Engineer: The target is a DUF7716 domain-containing protein from Pseudomonadota, possibly just one domain of it, and the binder is an antibody Fv.

The target sequence is: MQIVKKEKIKLSDFIVFVKNNIKIVKEDFCLYCENSDEPLSQDTWCYVDEYPTGDDNGNDVFSDFVVNNDLELLYYGEQFTDVINNVLMQEDEPDIYIIIEALNYYMENDDFLDFDK

The starting Fv is: VH: EVQLLESGGGLVQPGGSLRLSCAASGFTFSSYAMSWVRQAPGKGLEWVSSISGRGGKTYYADSVKGRFTISRDNSKNTLYLQMNSLRAEDTAVYYCARGQKRTSTGYASLLVWGQGTTVTVSS VL: QAVLTQPASLSASPGASASLTCTLRSGIIVDFYDIYWYQQKPGSPPQYLLRYYRDSFKQQGSGVPSRFSGSKDASANAGILLISGLQSEDEADYYCMIFHGGQVVFGGGTKLTVL

Folding the sequences together gives this model.
């Protein structure tokens, strides 16, 4: 399943979409936001677009959509789906709050939240 | 074209203070997380501190927490490291490093490095 | 136990391949980590080489030759930097790095000698 790019969506809605399609969603997207310093919440607005490329000087080259909307890279699709999969392996019916907590945890620790503690 | 130039190193006595600067050019400074990494003579790399592009998140190695403060002035394209209560083990070359543009791990990526400035803490 | 362990030194002949390992401490599973690699020549700052998460998600640094590649060995719990077709200019110190426990953590470094 190909995720629609150049789209503004609430984080909570996007999480539900990916979770319900976790077995078939392609991970060839990135999430972007307007301010990556703020912790994620269910009301966080996200933007879906493609991976950046690199130039000869080590600068990232983003799509016109990302540049024109002054967006900041929030998550690579591979890591976003890995966090959701990790939550699903620990909890049969995770609510949105625990998934968002896991996403915030991964952003801070580059590691998965362990529910046993 | 991307350039990072550290300055402010020098000789200082234990317990003293020093402020390092890193002048950035060739990119949109406010869009990138920045870090300080140090290397003691003959030793490996040790991460010191990182700051998000907007400056709202800061991170410190346990060895420098409470003594060092990272900051940035995006209007001047400059990264700072205020070092207080300096110790002999803080003696190192201090590098300024730029992460990848705004990622969940952008401050960890350390993709572009400056030339370094030397700090010597000696009585 | 150190978070990341690298052998202190490694030697290989010109034209051969070198496999540099970065072993994660027990309880830190390599599959879950972005592994970053850096090269440092004497008197110079480190330079970013590449990162490896998995084959579908990896990045080569700008200007880094394709003979440098990353991988992971899950059975050894290690990140791997492979340098094929070794050249004399590949003689350098090599560091791996991960973000762990809210901190950036470097390995101790491997000195590669090309004989």
């Amino acid at each position: 399943m190909q995720i629609v790019k150049k789209e503004k969506i609430k984080l909570s809605d996007f999480i539900v979409f990916v979770k319900n399609n976790i077995k078939i969603v392609k991970e060839d997207f990135c999430l972007y936001c307007e301010n990556s310093d703020e912790p994620l919440s269910q009301d966080t607005w996200c933007y879906v677009d493609e991976y950046p490329t690199g130039d000869d000087n080590g600068n990232d080259v983003f799509s016109d959509f990302v540049v024109n909307n002054d967006l900041e890279l929030l998550y690579y699709g591979e890591q976003f789906t890995d966090v959701i999969n990790n939550v699903l392996m620990q909890e049969d019916e995770p609510d949105i709050y625990i998934i968002i907590e896991a996403l915030n945890y991964y952003m801070e620790n580059d590691d998965f939240l362990d529910f046993d503690k | 074209e991307v350039q990072l130039l550290e300055s402010g190193g020098g000789l200082v006595q234990p317990g003293g203070s020093l402020r390092l600067s890193c002048a950035a050019s060739g990119f949109t400074f406010s869009s990138y997380a920045m870090s300080w990494v140090r290397q003691a003579p003959g030793k490996g790399l040790e991460w010191v501190s990182s700051i998000s592009g907007r400056g709202g998140k800061t991170y410190y190695a346990d060895s420098v927490k409470g003594r060092f403060t990272i900051s940035r002035d995006n209007s001047k394209n400059t990264l700072y490291l205020q070092m207080n209560s300096l110790r002999a083990e803080d003696t190192a070359v201090y590098y300024c490093a730029r992460g990848q543009k705004r990622t969940s791990t952008g401050y960890a990526s350390l993709l572009v490095w400056g030339q370094g400035t030397t700090v010597t803490v000696s009585s | 136990q150190a978070v990341l362990t690298q052998p202190a030194s490694l030697s290989a002949s010109p034209g051969a391949s070198a496999s540099l390992t970065c072993t994660l401490r027990s309880g830190i599973i390599v599959d879950f980590y972005d592994i970053y690699w850096y090269q440092q020549k004497p008197g110079s700052p480190p330079q970013y080489l590449l990162r490896y998460y998995r084959d579908s998600f990896k990045q080569q640094g700008s200007g880094v030759p394709s003979r440098f590649s990353g991988s992971k060995d899950a059975s050894a719990n290690a990140g791997i930097l492979l340098i094929s077709g070794l050249q004399s200019e590949d003689e350098a110190d090599y560091y791996c790095m991960i973000f762990h426990g809210g901190q950036v953590v470097f390995g101790g470094g491997t000195k590669l000698t090309v004989l």

What does the site look like?

Analyst: It spans helices, strands and loops, mixing acidic residues such as D37, E72, D82 and D110 with aromatics such as F62, Y76 and F112. Binder residues carry HC or LC for heavy or light chain, target residues have no prefix, and numbering is sequential along each chain. All structures and changes in binding here are computed, not measured.

Engineer: The starting Fv is our reference, meaning the best design so far. What about HC S52V/LC Y53L?

Analyst: HC S52 hydrogen-bonds to D37, while LC Y53 rests against Q79 and D82 and hydrogen-bonds to the latter. The modelled interaction gets weaker. No reliable pose emerges, but losing two bonding hydroxyls is a plausible cause.

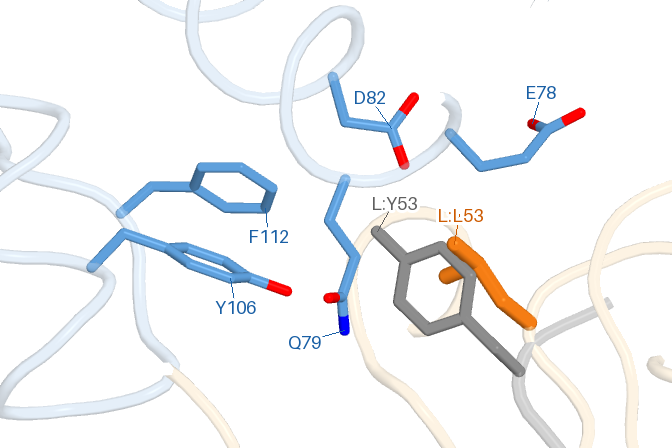
LC Y53L, with the old side chain gray and the new one orange, beside target Q79, D82 and Y106 in blue. Each close-up shows one of several predicted models, with close polar atoms joined by dashes; the text counts only contacts that most of the models share.

Engineer: And HC S52F/HC Y59F?

Analyst: These CDR-H2 residues hydrogen-bond to D37 and E108, respectively. Predicted binding is reduced. The new geometry is uncertain, though phenylalanine can supply neither bond.

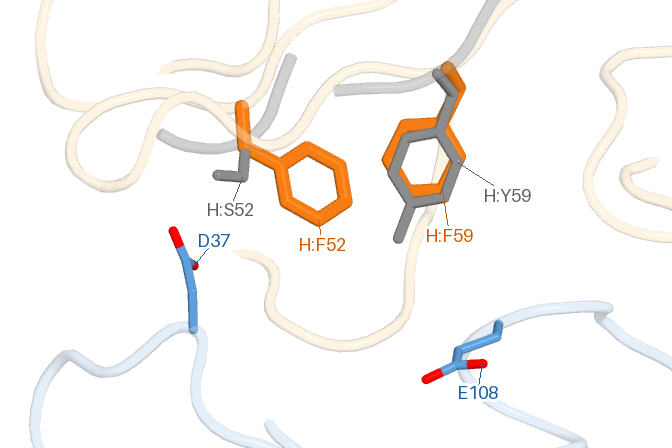
HC S52F/HC Y59F with target D37 and E108.

Engineer: How does HC R98T/LC G102Y fare?

Analyst: HC R98 hydrogen-bonds to N59, and LC G102 grazes E108 and N109. The pair is predicted to be deleterious. Without a dependable structure, a lost bond and crowding by tyrosine both remain possible explanations.

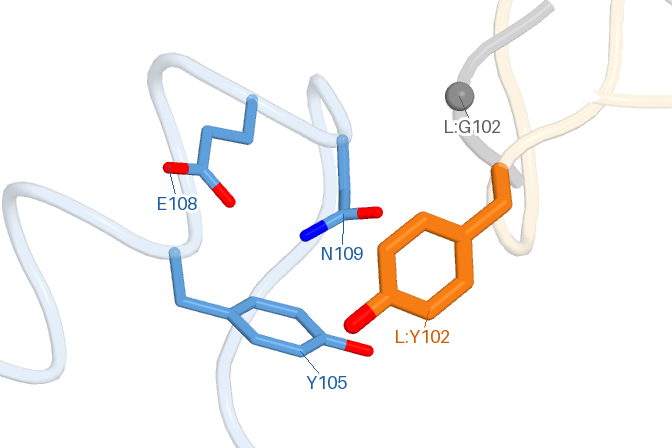
LC G102Y with target Y105, E108 and N109.

Engineer: What about HC G55R alone?

Analyst: This CDR-H2 glycine only brushes D37. The replacement is computed to be unfavorable. The mutant cannot be placed reliably, so contacts offer no explanation.

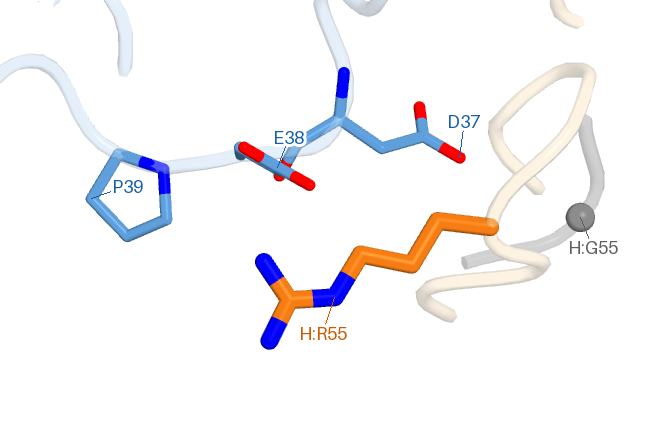
HC G55R laid onto the reference pose, with target D37, E38 and P39.

Engineer: And LC R54K/LC G102I?

Analyst: LC R54 forms salt bridges with E27, E78 and D82, while LC G102 skims E108 and N109. Predicted binding is reduced, and the pose is unresolved. Lysine may span that acidic cluster less well than arginine's broad guanidinium group, or isoleucine may not fit.

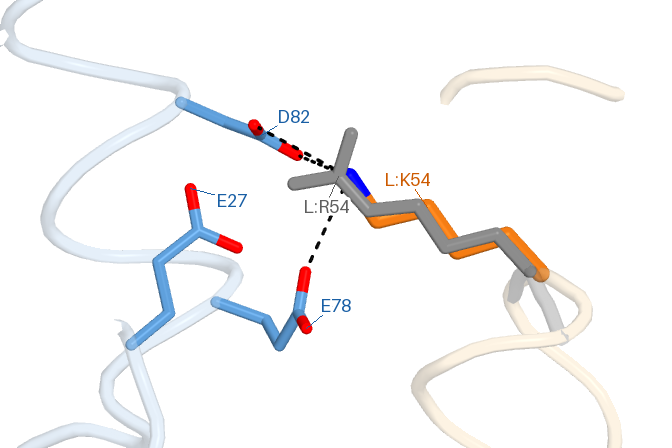
LC R54K with target E27, E78 and D82.

Engineer: What happens with HC R54L/LC R54A?

Analyst: HC R54 pairs with E72, hydrogen-bonds to N35 and the E34 backbone, and touches D37. LC R54 holds the salt bridges just described. The modelled interaction gets weaker. There is no trustworthy pose, but removing two positive charges from acidic surroundings is a likely cost.

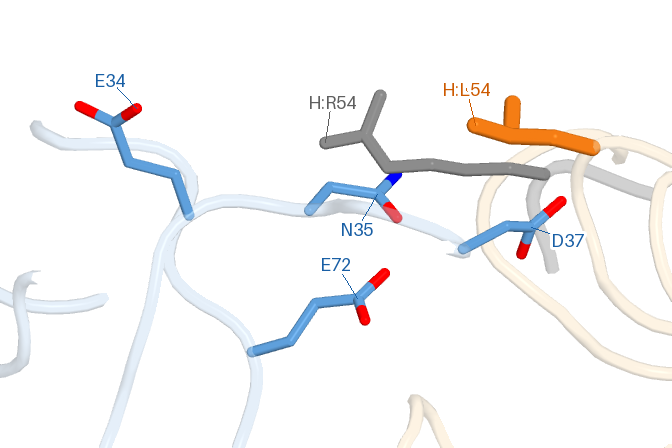
HC R54L with target E34, N35, D37 and E72.

Engineer: Still on the starting Fv, what does LC F32R do?

Analyst: LC F32, in CDR-L1, lies against F112. Predicted binding is improved, and this mutant becomes the reference. Arginine keeps that packing, adds a salt bridge to D111 and bonds to Y106 through its backbone. It probably suits a spot where a ring adjoins an acid. Elsewhere, LC G102 gains a backbone bond with E108, while hydrogen bonds from HC R54 to N35, HC Y59 to E108 and HC S104 to L74 disappear.

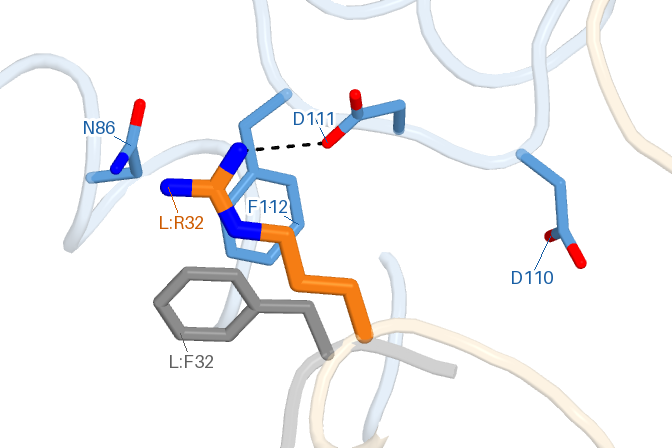
LC F32R with target D110, D111 and F112.

Engineer: How does HC G55R behave on this background?

Analyst: The glycine still has only a glancing contact with D37. The replacement is again predicted to be deleterious, with no credible pose to show why.

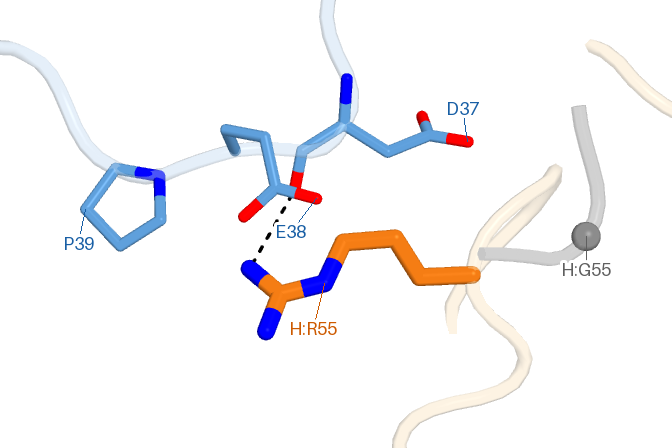
HC G55R with target D37, E38 and P39.

Engineer: And HC R54K?

Analyst: Here the arginine bonds to the E34 backbone, rests on N35 and E72, and forms a salt bridge with E72. Predicted binding is essentially unchanged, so the reference stays. Lysine retains only the salt bridge, suggesting that charge is what matters most here.

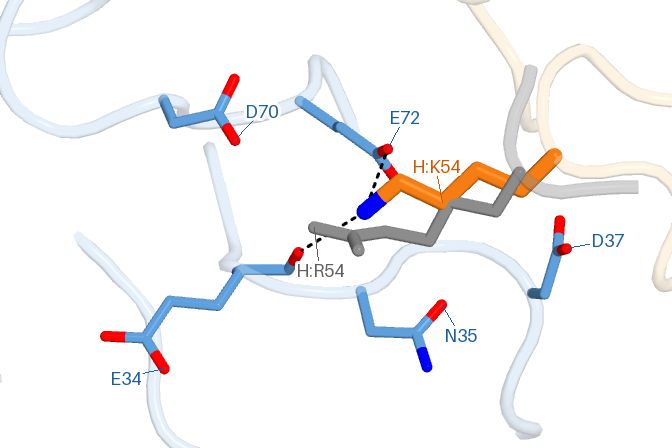
HC R54K with target E34, N35 and E72.

Engineer: What about HC Q100R/LC R32N?

Analyst: HC Q100 hydrogen-bonds to Y76, and LC R32 engages Y106, D111 and F112. The pair is predicted to be about neutral and is not kept. HC R100 preserves the Y76 bond and adds packing there. LC N32 keeps the same partners, with a hydrogen bond replacing the D111 salt bridge, and LC Y33 also bonds to D111. These contacts may be roughly equivalent, or a gain may offset a loss.

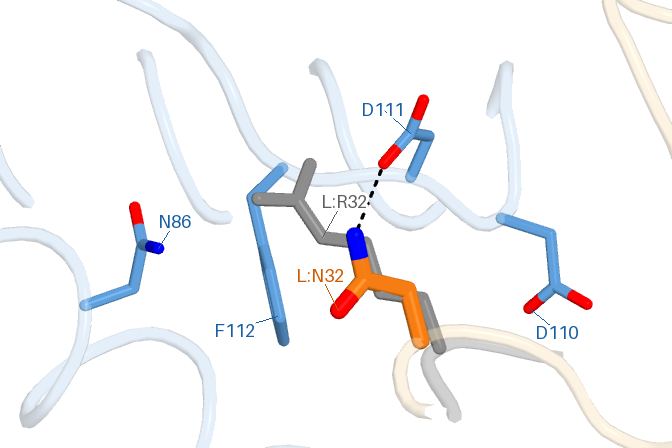
LC R32N with target D110, D111 and F112.

Engineer: What does LC Y33H do?

Analyst: This CDR-L1 tyrosine leans on D110. The modelled interaction gets much stronger, giving a new reference. Histidine maintains the packing and adds a hydrogen bond to the D110 backbone. Its smaller ring probably puts a polar atom where the main chain can use it.

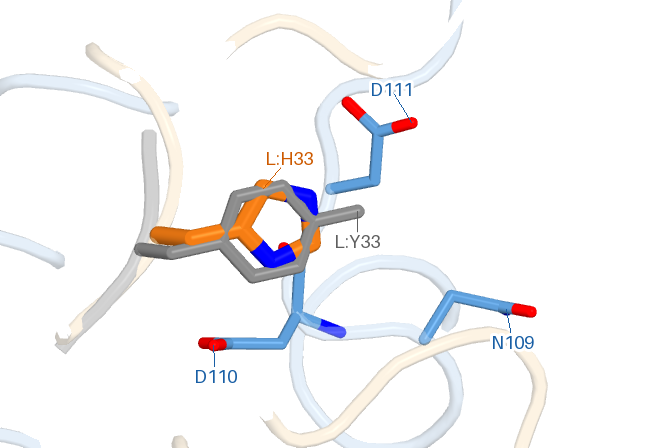
LC Y33H with target N109, D110 and D111.

Engineer: And HC G55R/HC T105R?

Analyst: Both make only faint contact, HC G55 with D37 and HC T105 with Q79, M107 and D110. The pair is computed to be favorable and is carried forward. HC R55 forms salt bridges with D37 and E72 and bonds to N35 and the E34 backbone. HC R105 pairs with D110, lies along M107 and bonds to its backbone. HC R54 trades its E34 and N35 contacts for a salt bridge to D70, and HC S52 loses its D37 bond.

Better charge matching is the likely reason. Since HC G55R alone is predicted to be deleterious on earlier references, it may depend on HC R105 or LC H33, or HC R105 may supply the gain.

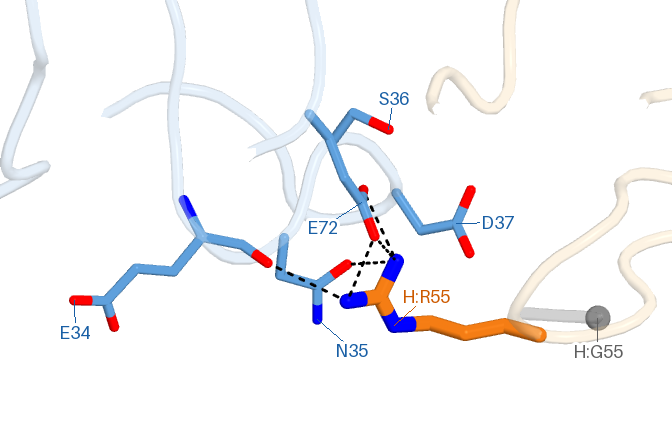
HC G55R with target E34, N35, D37 and E72.

Engineer: How about HC Y32T/LC Y53F?

Analyst: HC Y32, in CDR-H1, bonds to the D60 backbone, and LC Y53 still touches Q79 and bonds to D82. Predicted binding is reduced, so the reference holds. Threonine makes no lasting contact, while phenylalanine sits against Y76 and Q79 without the D82 bond. Either lost hydrogen bond could contribute.

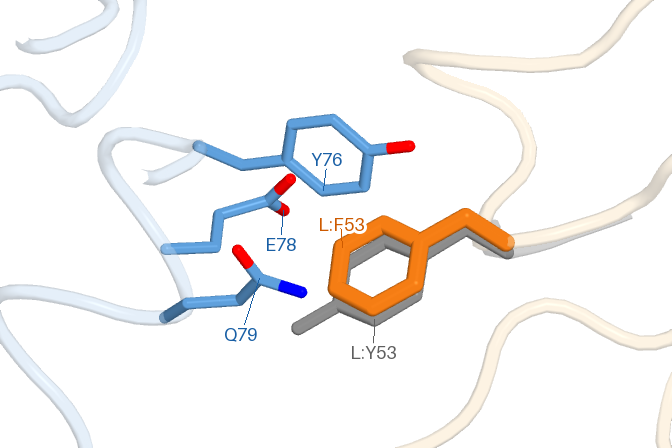
LC Y53F with target Y76, E78 and Q79, the old binder laid onto the new pose.

Engineer: What happens with LC H33K/LC F99R?

Analyst: Both residues press against D110, and LC H33 bonds to its backbone. This mutant is predicted to be beneficial and becomes the reference. Both new side chains keep the packing. LC K33 bonds to the N109 and D110 backbones, while LC R99, in CDR-L3, bonds to the M107 backbone and forms a salt bridge with D110. A close approach of like charges, LC D34 and D110, also disappears. Positive hydrogen-bond donors seem to suit this stretch, though the two effects cannot be separated.

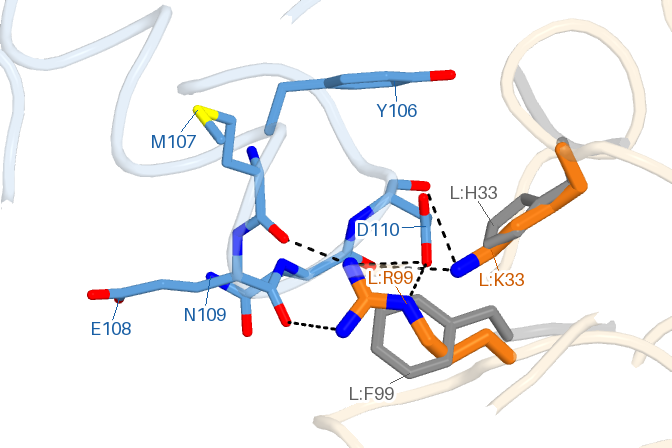
LC H33K/LC F99R with target M107, N109 and D110.

Engineer: And HC G26S/LC Y53R?

Analyst: HC G26 just reaches N59. LC Y53 lies across E78, Q79 and D82, bonding to D82. The modelled interaction gets much weaker. Serine finds no stable contact, and arginine pairs with D82 and bonds to Y106 but loses the ring's packing. HC Y32 also lets go of D60. Charge may be a poor substitute for that ring, or replacing glycine may distort CDR-H1.

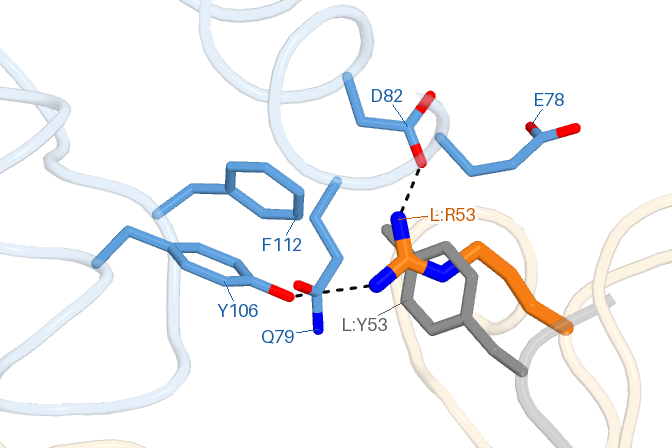
LC Y53R with target E78, Q79, D82 and Y106.

Engineer: Which design is best overall?

Analyst: The one carrying HC G55R/HC T105R/LC F32R/LC Y33K/LC F99R, whose predicted binding is greatly improved over the start, with a confidently modelled interface.

Its sequence is: VH: EVQLLESGGGLVQPGGSLRLSCAASGFTFSSYAMSWVRQAPGKGLEWVSSISGRRGKTYYADSVKGRFTISRDNSKNTLYLQMNSLRAEDTAVYYCARGQKRTSRGYASLLVWGQGTTVTVSS VL: QAVLTQPASLSASPGASASLTCTLRSGIIVDRKDIYWYQQKPGSPPQYLLRYYRDSFKQQGSGVPSRFSGSKDASANAGILLISGLQSEDEADYYCMIRHGGQVVFGGGTKLTVL

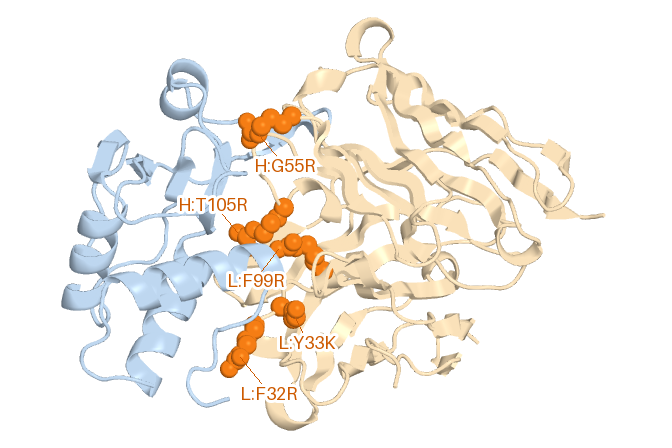
The whole final complex, with the target pale blue, the binder pale orange and side chains that differ from the start as orange spheres.

Engineer: So what does this target want from a binder?

Analyst: The predictions favor positive side chains that meet its acids while also packing or bonding to its backbone. HC R105, LC R32, LC K33 and LC R99 surround the stretch from Y106 to F112. HC R54 and HC R55 cover D37, D70 and E72, and LC R54 reaches E27 and D82. In CDR-H3, HC R98, HC K101 and HC R102 add contacts with N59, D60, F62 and D70. Single replacements best support arginine at LC 32, a backbone-bonding side chain at LC 33, and either arginine or lysine at HC 54.

They also favor keeping aromatics at HC Y32 against D60, LC Y53 against E78, Q79 and D82, and LC F57 against Y51 and Y76. They argue against removing bonding hydroxyls, stripping arginines from acidic patches or adding bulk at LC G102, although that evidence comes from paired replacements. Nor do they favor adding charge indiscriminately: arginine at HC 55 is computed to be favorable only in combination, and every mutant replacing LC Y53, even with arginine, has reduced predicted binding.